# A minibinder for a bacterial DUF4287 protein

The target is a bacterial protein containing DUF4287, a domain of unknown function.

Target sequence: MTLSISETAVVKGTGQPWSHWQSWLHSIHASELTHKEIASKLAEQPGISGWWAQMLAVQFEQSIGRRVAGQDCSGSFSVSVSKTLGGSMDDALACWQQLVQGCTDFSDIAISRGPDISSTEKWRYWRCGLADGSRVNINIYQKSPDKASLTVQHDKLESSEQVEHWRAYWKERLKTLNT

The binding site spans a helical region and a set of strands, along with neighboring loops. The starting binder has 74 residues and meets this site with two helices joined by an acidic loop.

Starting binder sequence: QNDDDEFDKVSIYIQDKYHDEAIEFIKIVEDDDDDDDDDDDDDDDDDEIDKALELPNIILGDMVYEFYKNFVNQ

All structures here are predicted, and every change in binding is a computational estimate rather than a measurement. Each mutant is built on and compared with the parent, the best design up to that point. Mutations are always in the binder.

## The target's strands and their surroundings

After Ile12Thr, the binder is predicted to gain affinity over the starting design. Ile12, in helix 1, rests against the target's Arg127. Threonine keeps that contact and adds a hydrogen bond to the target's Arg135. Nearby, the binder's Ser11 and the backbone of its Asp8 also engage Arg135, while its Asp16 forms a salt bridge with Arg127. A small hydroxyl side chain probably suits these charged neighbors better than a hydrocarbon does. This mutant becomes the parent.

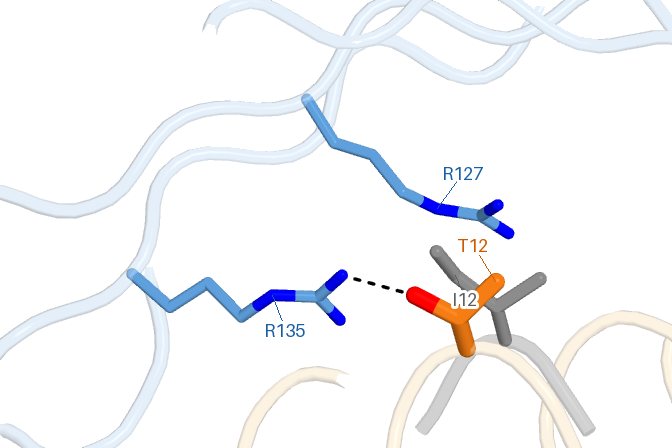
Ile12Thr beside the target's Arg127 and Arg135, with the old binder laid onto the new pose, the old side chain in gray, the new one in orange and target residues in blue. Only one of the repeated predictions is pictured each time, with dashes for its possible hydrogen bonds; the text counts only contacts that most of the models share.

Asp46Gln is predicted to leave binding about as it is. Asp46, in helix 2, lies against the target's Ser82 and Lys83 and hydrogen-bonds to Thr84. Glutamine gives up Lys83 and Thr84 but bonds to the backbone of Ser82, apparently an even trade. The parent keeps Asp46.

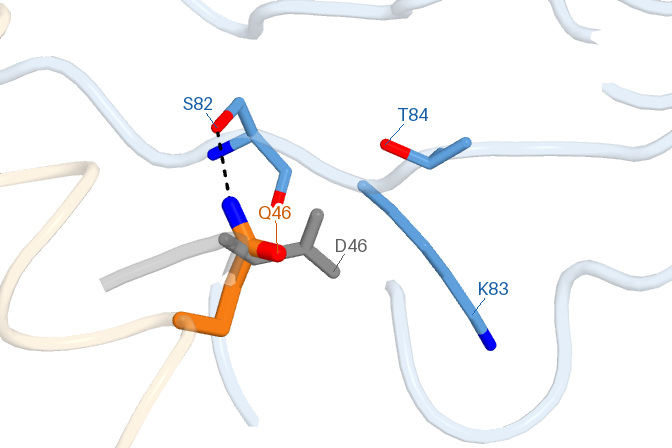
Asp46Gln with the target's Ser82, Lys83 and Thr84.

The computed effect of Ile28His+Leu53Phe on binding is negative. In helix 1, Ile28 touches the target's Ala9 and Lys12, whereas histidine sits against Thr8 and Ala9 and bonds to the Ala9 backbone. In helix 2, Leu53 lies on the target's Ser80 and Thr151, and phenylalanine leaves both for Tyr141. The new contacts seem not to repay the lost ones, though the cost cannot be assigned to either mutation. Both are dropped.

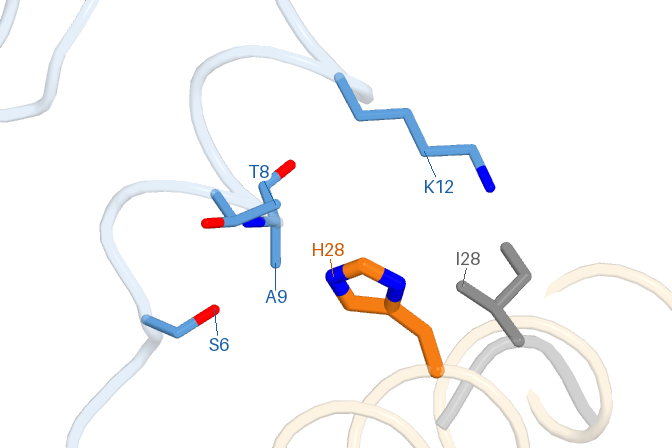
Ile28His with the target's Ser6, Thr8, Ala9 and Lys12.

When Gln15Tyr is introduced, the modelled complex is tighter. Gln15, in helix 1, hydrogen-bonds to the target's Arg127. Tyrosine instead packs against the target's Trp123, Tyr125 and Asn139 and bonds to Gln153, while its backbone bonds to Trp123. A broad ring with a polar tip plausibly fits this mix of aromatic and amide side chains. The binder's Asp4 and Phe7 also move from the target's Lys156 to Arg135, but they do so in the previous two mutants without any gain. Tyr15 joins Thr12 in the parent.

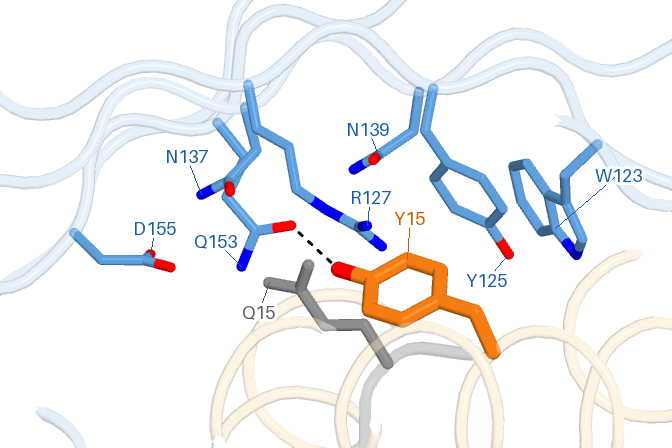
Gln15Tyr among the target's Trp123, Tyr125, Arg127, Asn139 and Gln153.

## Along helix 2

After Ile26Tyr+Asp50Gln, predicted affinity is on a par with the parent's. Ile26, in helix 1, only grazes the target's Tyr141, and tyrosine makes fuller contact. In helix 2, Asp50 lies against the target's Val81 and Ser82, bonding to both the side chain and backbone of Ser82. Glutamine retains only the backbone bond. The mutations may offset each other, or both may matter little. Neither is kept.

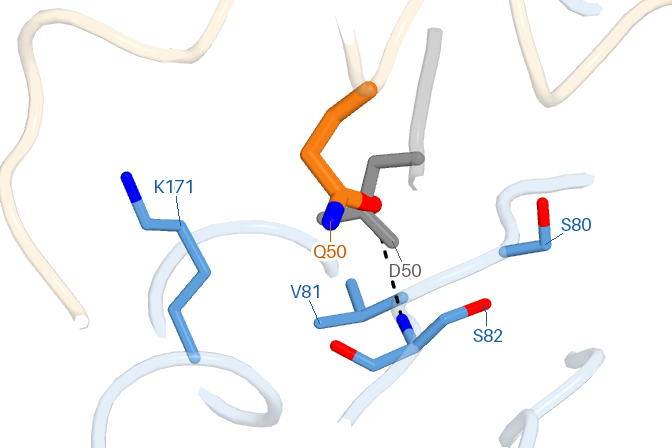
Asp50Gln with the target's Ser80, Val81, Ser82 and Lys171.

Asp47Ile is expected to leave binding essentially unchanged. Asp47 forms a salt bridge with the target's Lys171, while isoleucine nestles against Lys83, Lys171, Leu174 and Lys175. Lysines have long hydrocarbon stems, so nonpolar packing may stand in for the charge pair. The parent is unchanged.

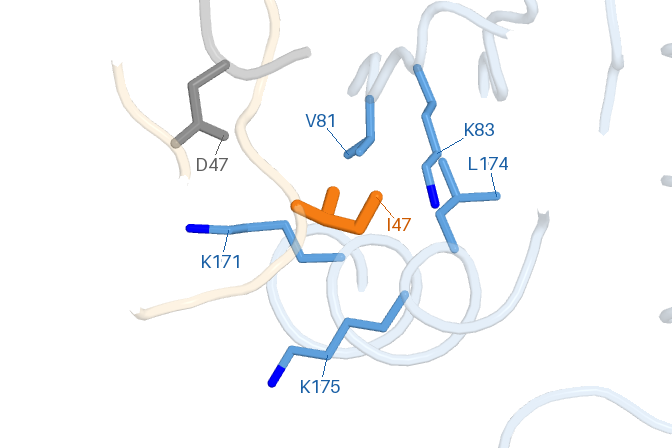
Asp47Ile with the target's Lys83, Lys171, Leu174 and Lys175, the old binder laid onto the new pose.

The predicted effect of Asp50Tyr+Glu66Phe is neutral. Tyrosine loses Asp50's hold on the target's Val81 and Ser82 and finds no stable partner. Further along helix 2, Glu66 touches the target's Cys73, and phenylalanine extends that contact to His35 and Lys36. The added packing may mask a loss, but Asp50 has now been replaced twice without a clear net penalty. The pair is set aside.

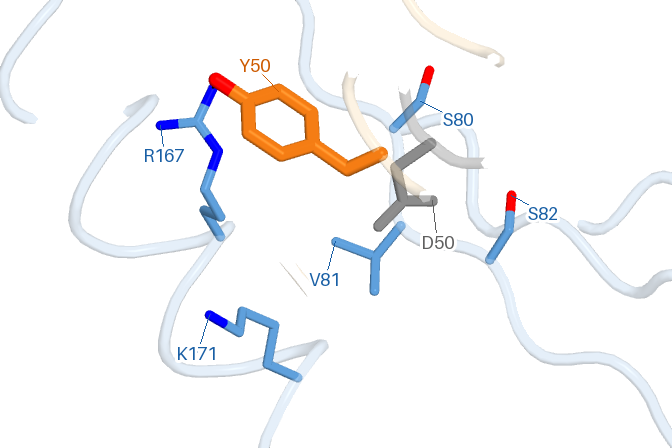
Asp50Tyr near the target's Val81, Ser82, Arg167 and Lys171.

With Ile58Val, the computed complex is about as tight as before. The binder's Ile58 packs against the target's Val58. Valine, one carbon shorter, only brushes that residue and the target's Arg67 and Gln71. Close packing here seems to contribute little. Ile58 stays.

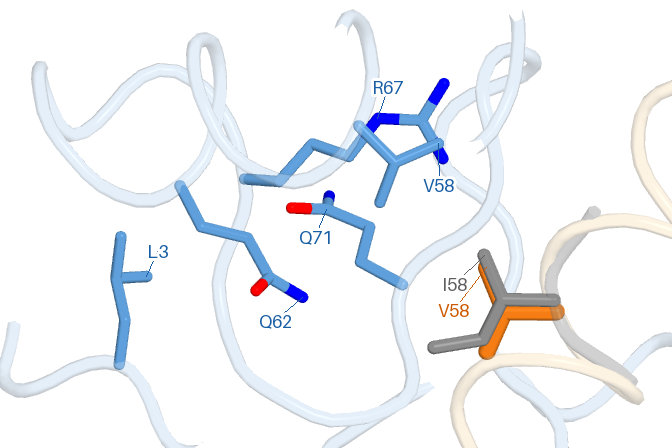
Ile58Val near the target's Val58, Arg67 and Gln71.

## The target's helical face

After Phe25Leu, the binder shows a large predicted loss of affinity. Phe25, in helix 1, sits among the target's Ile5, Ala9, Trp52 and Met55. Leucine keeps Trp52 and Met55 and picks up Trp51, but no longer reaches Ile5 or Ala9. Both side chains are hydrophobic, so this pocket probably needs the size and flat shape of the ring. Phe25 is retained.

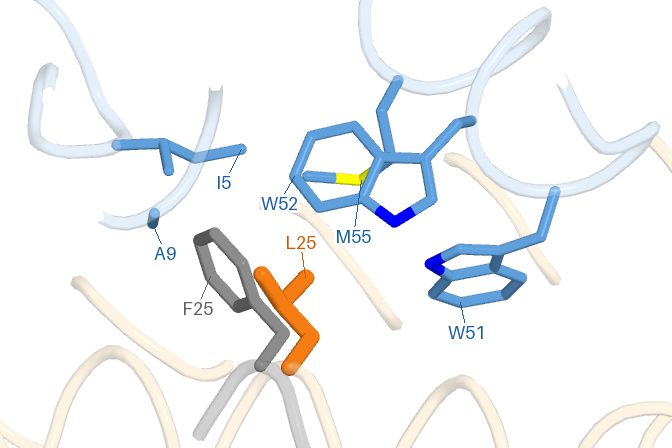
Phe25Leu among the target's Ile5, Ala9, Trp51, Trp52 and Met55.

His19Ser+Ile59Leu is predicted to weaken binding sharply. His19, in helix 1, lies against the target's Lys122 and Trp123, and the smaller serine touches only Trp123. Ile59, in helix 2, covers the target's Trp51, Gln54, Met55 and Val58, and the differently branched leucine misses Val58. Each mutation thins the packing, and either or both could be responsible. Neither is carried forward.

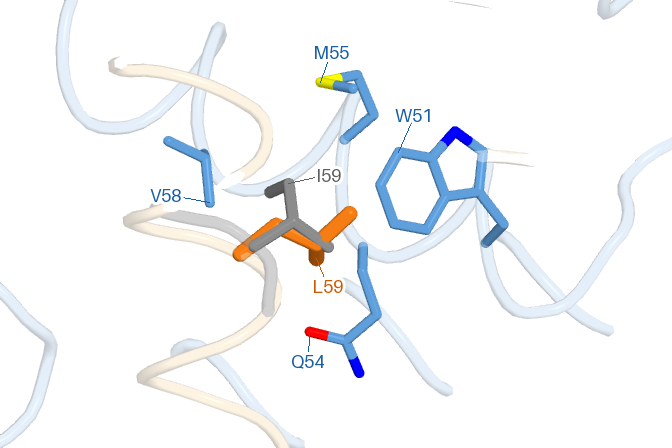
Ile59Leu with the target's Trp51, Gln54, Met55 and Val58.

The modelled effect of Ile28Tyr is neutral. Ile28 now touches the target's Thr8, Ala9 and Lys12. Tyrosine keeps the latter two, and the binder's Asp32 loses its hydrogen bond to the target's Ser6. The position appears to have room for a ring, so bulk at 28 is an unlikely explanation for the earlier Ile28His+Leu53Phe result. The parent keeps isoleucine.

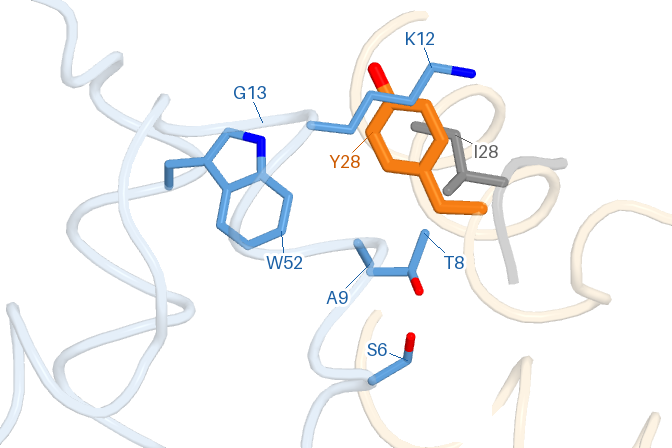
Ile28Tyr with the target's Ser6, Thr8, Ala9 and Lys12.

## Loop and strand contacts

When Tyr65Asn is introduced, predicted binding is much the same. Tyr65, late in helix 2, rests on Cys73 and Ser74 in a target loop, whereas asparagine makes only glancing contact with Asp72. Unlike the ring at 25, this one seems dispensable. With no gain from the swap, Tyr65 stays.

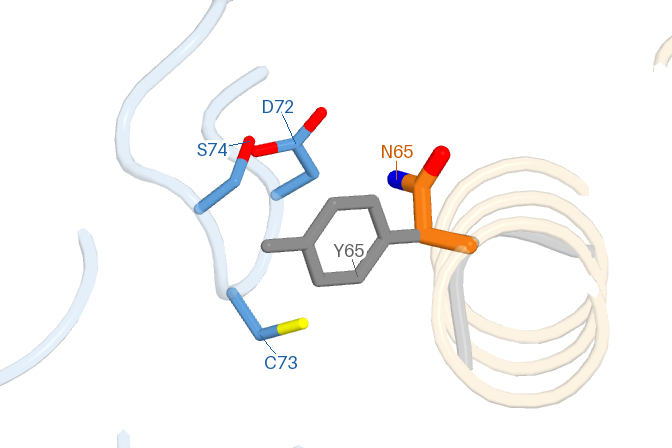
Tyr65Asn beside the target's Asp72, Cys73 and Ser74.

After Asn57Gln, computed affinity is roughly level with the parent's. Asn57, in helix 2, hydrogen-bonds to the target's Ser80. The longer glutamine loses that bond but lies against Ser80 and Thr151, suggesting that either amide can serve. Asn57 is kept.

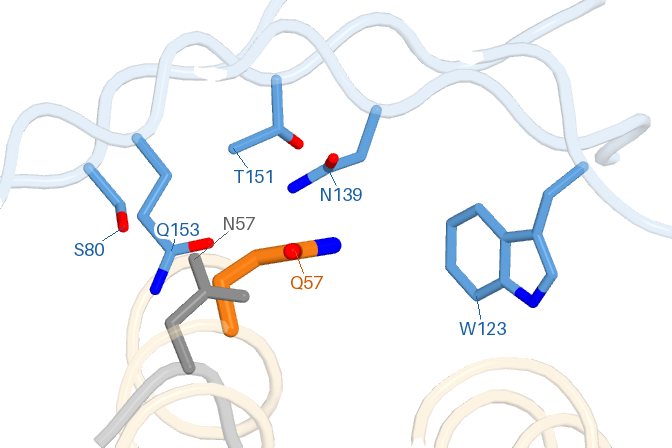
Asn57Gln with the target's Ser80, Thr151 and Gln153.

Asp16His is expected to weaken binding greatly. Asp16, in helix 1, sits against the target's Thr120 and hydrogen-bonds to it. Histidine still touches Thr120, but bonds to Ser118 and also contacts Tyr125. The start of the helix shifts too, with the binder's Asp4 swapping its salt bridge from the target's Arg135 to Lys156. These contacts do not explain so large a loss, though removing a negative charge near the target's Lys122 and Arg127 may contribute. Asp16 remains.

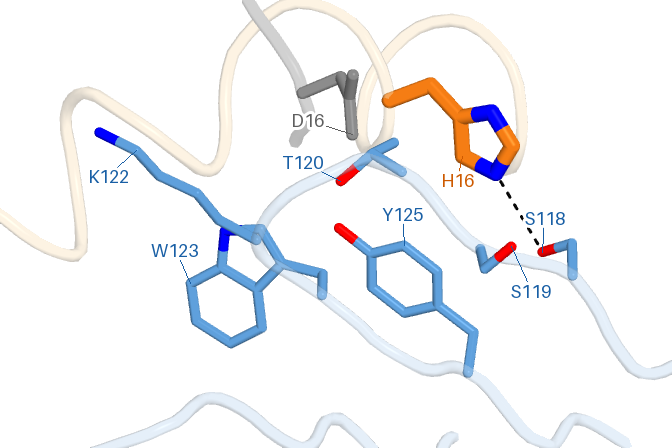
Asp16His with the target's Ser118, Thr120, Lys122 and Tyr125.

## Around the target's Trp51 and Trp123

The predicted effect of Leu60Val is negative. Leu60, in helix 2, packs against the target's Trp51, while valine has no lasting contact with the target. The shorter side chain probably cannot reach the tryptophan, and its branching near the backbone is also less favorable in a helix. The parent keeps Leu60.

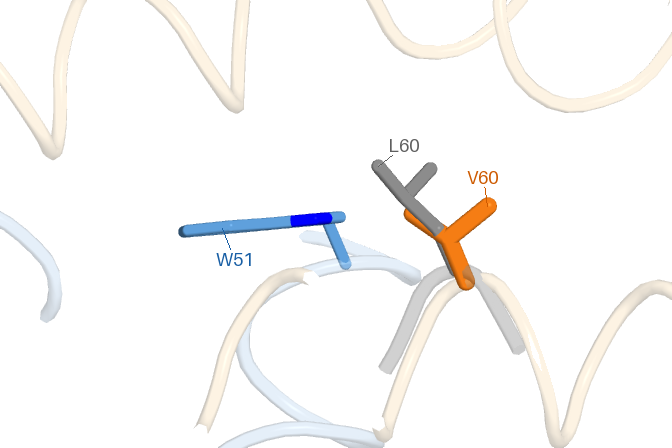
Leu60Val beside the target's Trp51.

When Tyr15Arg is introduced, the modelled complex is weaker. Arginine reproduces tyrosine's contacts with the target's Trp123, Tyr125, Asn139 and Gln153, and the binder's His19 even gains contacts with Trp123 and Tyr141. The contacts alone therefore give no reason for the loss. A flexible, positive side chain may be costlier than a neutral ring to settle on this arginine-bearing sheet. Tyr15 stays.

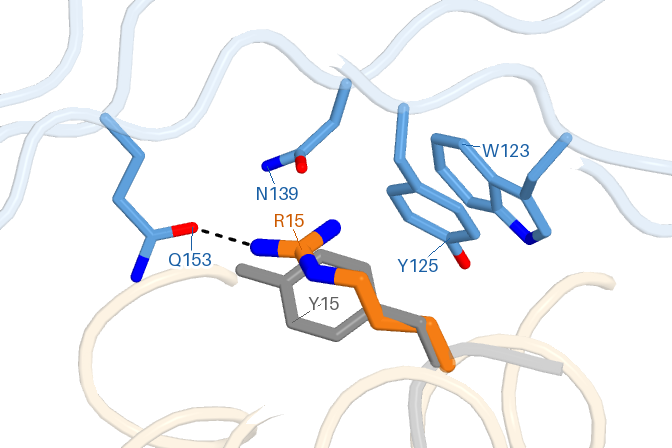
Tyr15Arg with the target's Trp123, Tyr125, Asn139 and Gln153.

After Tyr15Arg+Glu21Phe, predicted affinity falls far below the parent's. In the parent, Tyr15 lies on the target's Trp123 and Tyr125, and Glu21, also in helix 1, rests on Trp51. The mutant has no reliable predicted pose, so its contacts cannot be interpreted. Since Tyr15Arg alone costs less, the extra loss points tentatively to Glu21Phe or to the combination. Both are discarded.

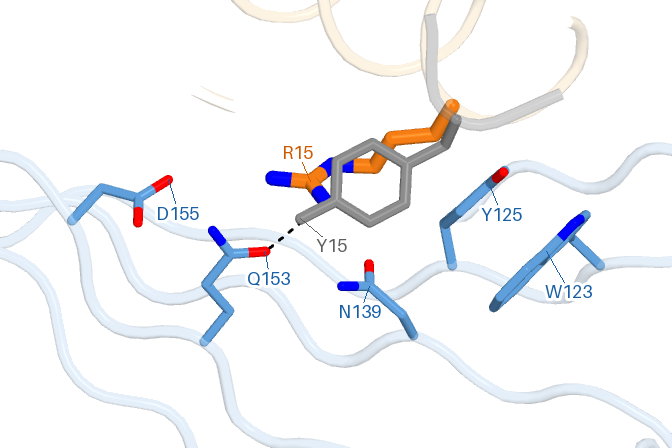
Tyr15Arg, in the double mutant, with the target's Trp123, Tyr125, Asn139 and Gln153.

Ala22Tyr+Asp47Asn is predicted to strengthen binding. Ala22, in helix 1, touches only the target's Trp51, while tyrosine spans Trp51, Trp123 and Tyr141, linking the helical face to the strands. Asn47 replaces the salt bridge to the target's Lys171 with a hydrogen bond, and the binder's Asp50 takes up the charge pairing. The binder's Glu54 and Pro56 also gain contacts with the target's Gly70 and Met55, respectively, while Tyr15 loses its bond to Gln153. Filling the space among the aromatic residues is a plausible source of the gain, but neither mutation is tested alone. Both are kept.

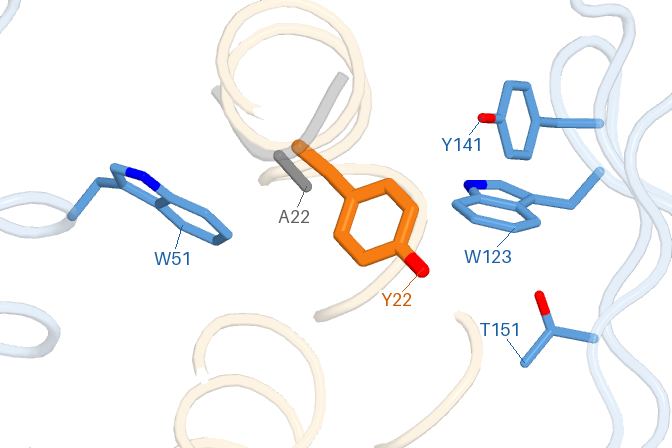
Ala22Tyr among the target's Trp51, Trp123, Tyr141 and Thr151.

## What the target wants from a binder

The best design is Ile12Thr+Gln15Tyr+Ala22Tyr+Asp47Asn. Its interface is modelled with confidence, and it is predicted to bind far better than the starting design.

Final binder sequence: QNDDDEFDKVSTYIYDKYHDEYIEFIKIVEDDDDDDDDDDDDDDDDNEIDKALELPNIILGDMVYEFYKNFVNQ

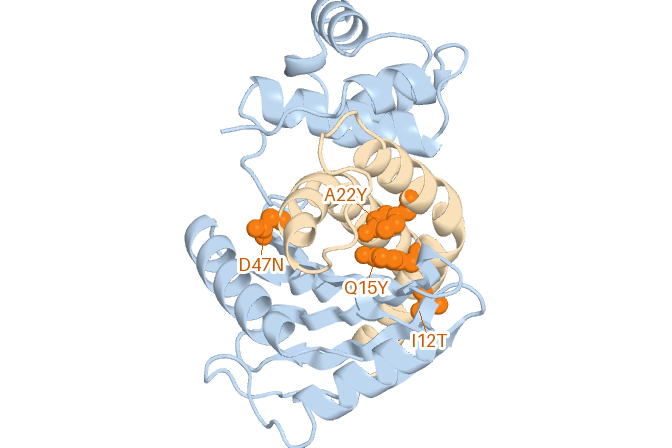
The whole final complex, with the target in pale blue, the binder in pale orange and side chains that differ from the start as orange spheres.

The predictions favor a core of well-fitted rings and hydrophobic side chains. The binder's Phe25 fills the pocket by the target's Trp52 and Met55, its Tyr15 covers Trp123 and Tyr125, and its Leu60 reaches Trp51. Tyr22 with Asn47 is favored as a pair, and His19 and Ile59 are best preserved on the evidence of their joint replacement. Beside the target's strands, the predictions prefer small polar residues: threonine at binder position 12, near Arg127 and Arg135, and aspartate at 16, against Thr120.

Binder positions 28, 46, 47, 57, 58 and 65 each tolerate at least one substitution with little predicted change. The changes to avoid are leucine at 25, valine at 60, histidine at 16 and arginine at 15, especially alongside phenylalanine at 21. Ile28His+Leu53Phe and His19Ser+Ile59Leu are also disfavored, though only as pairs.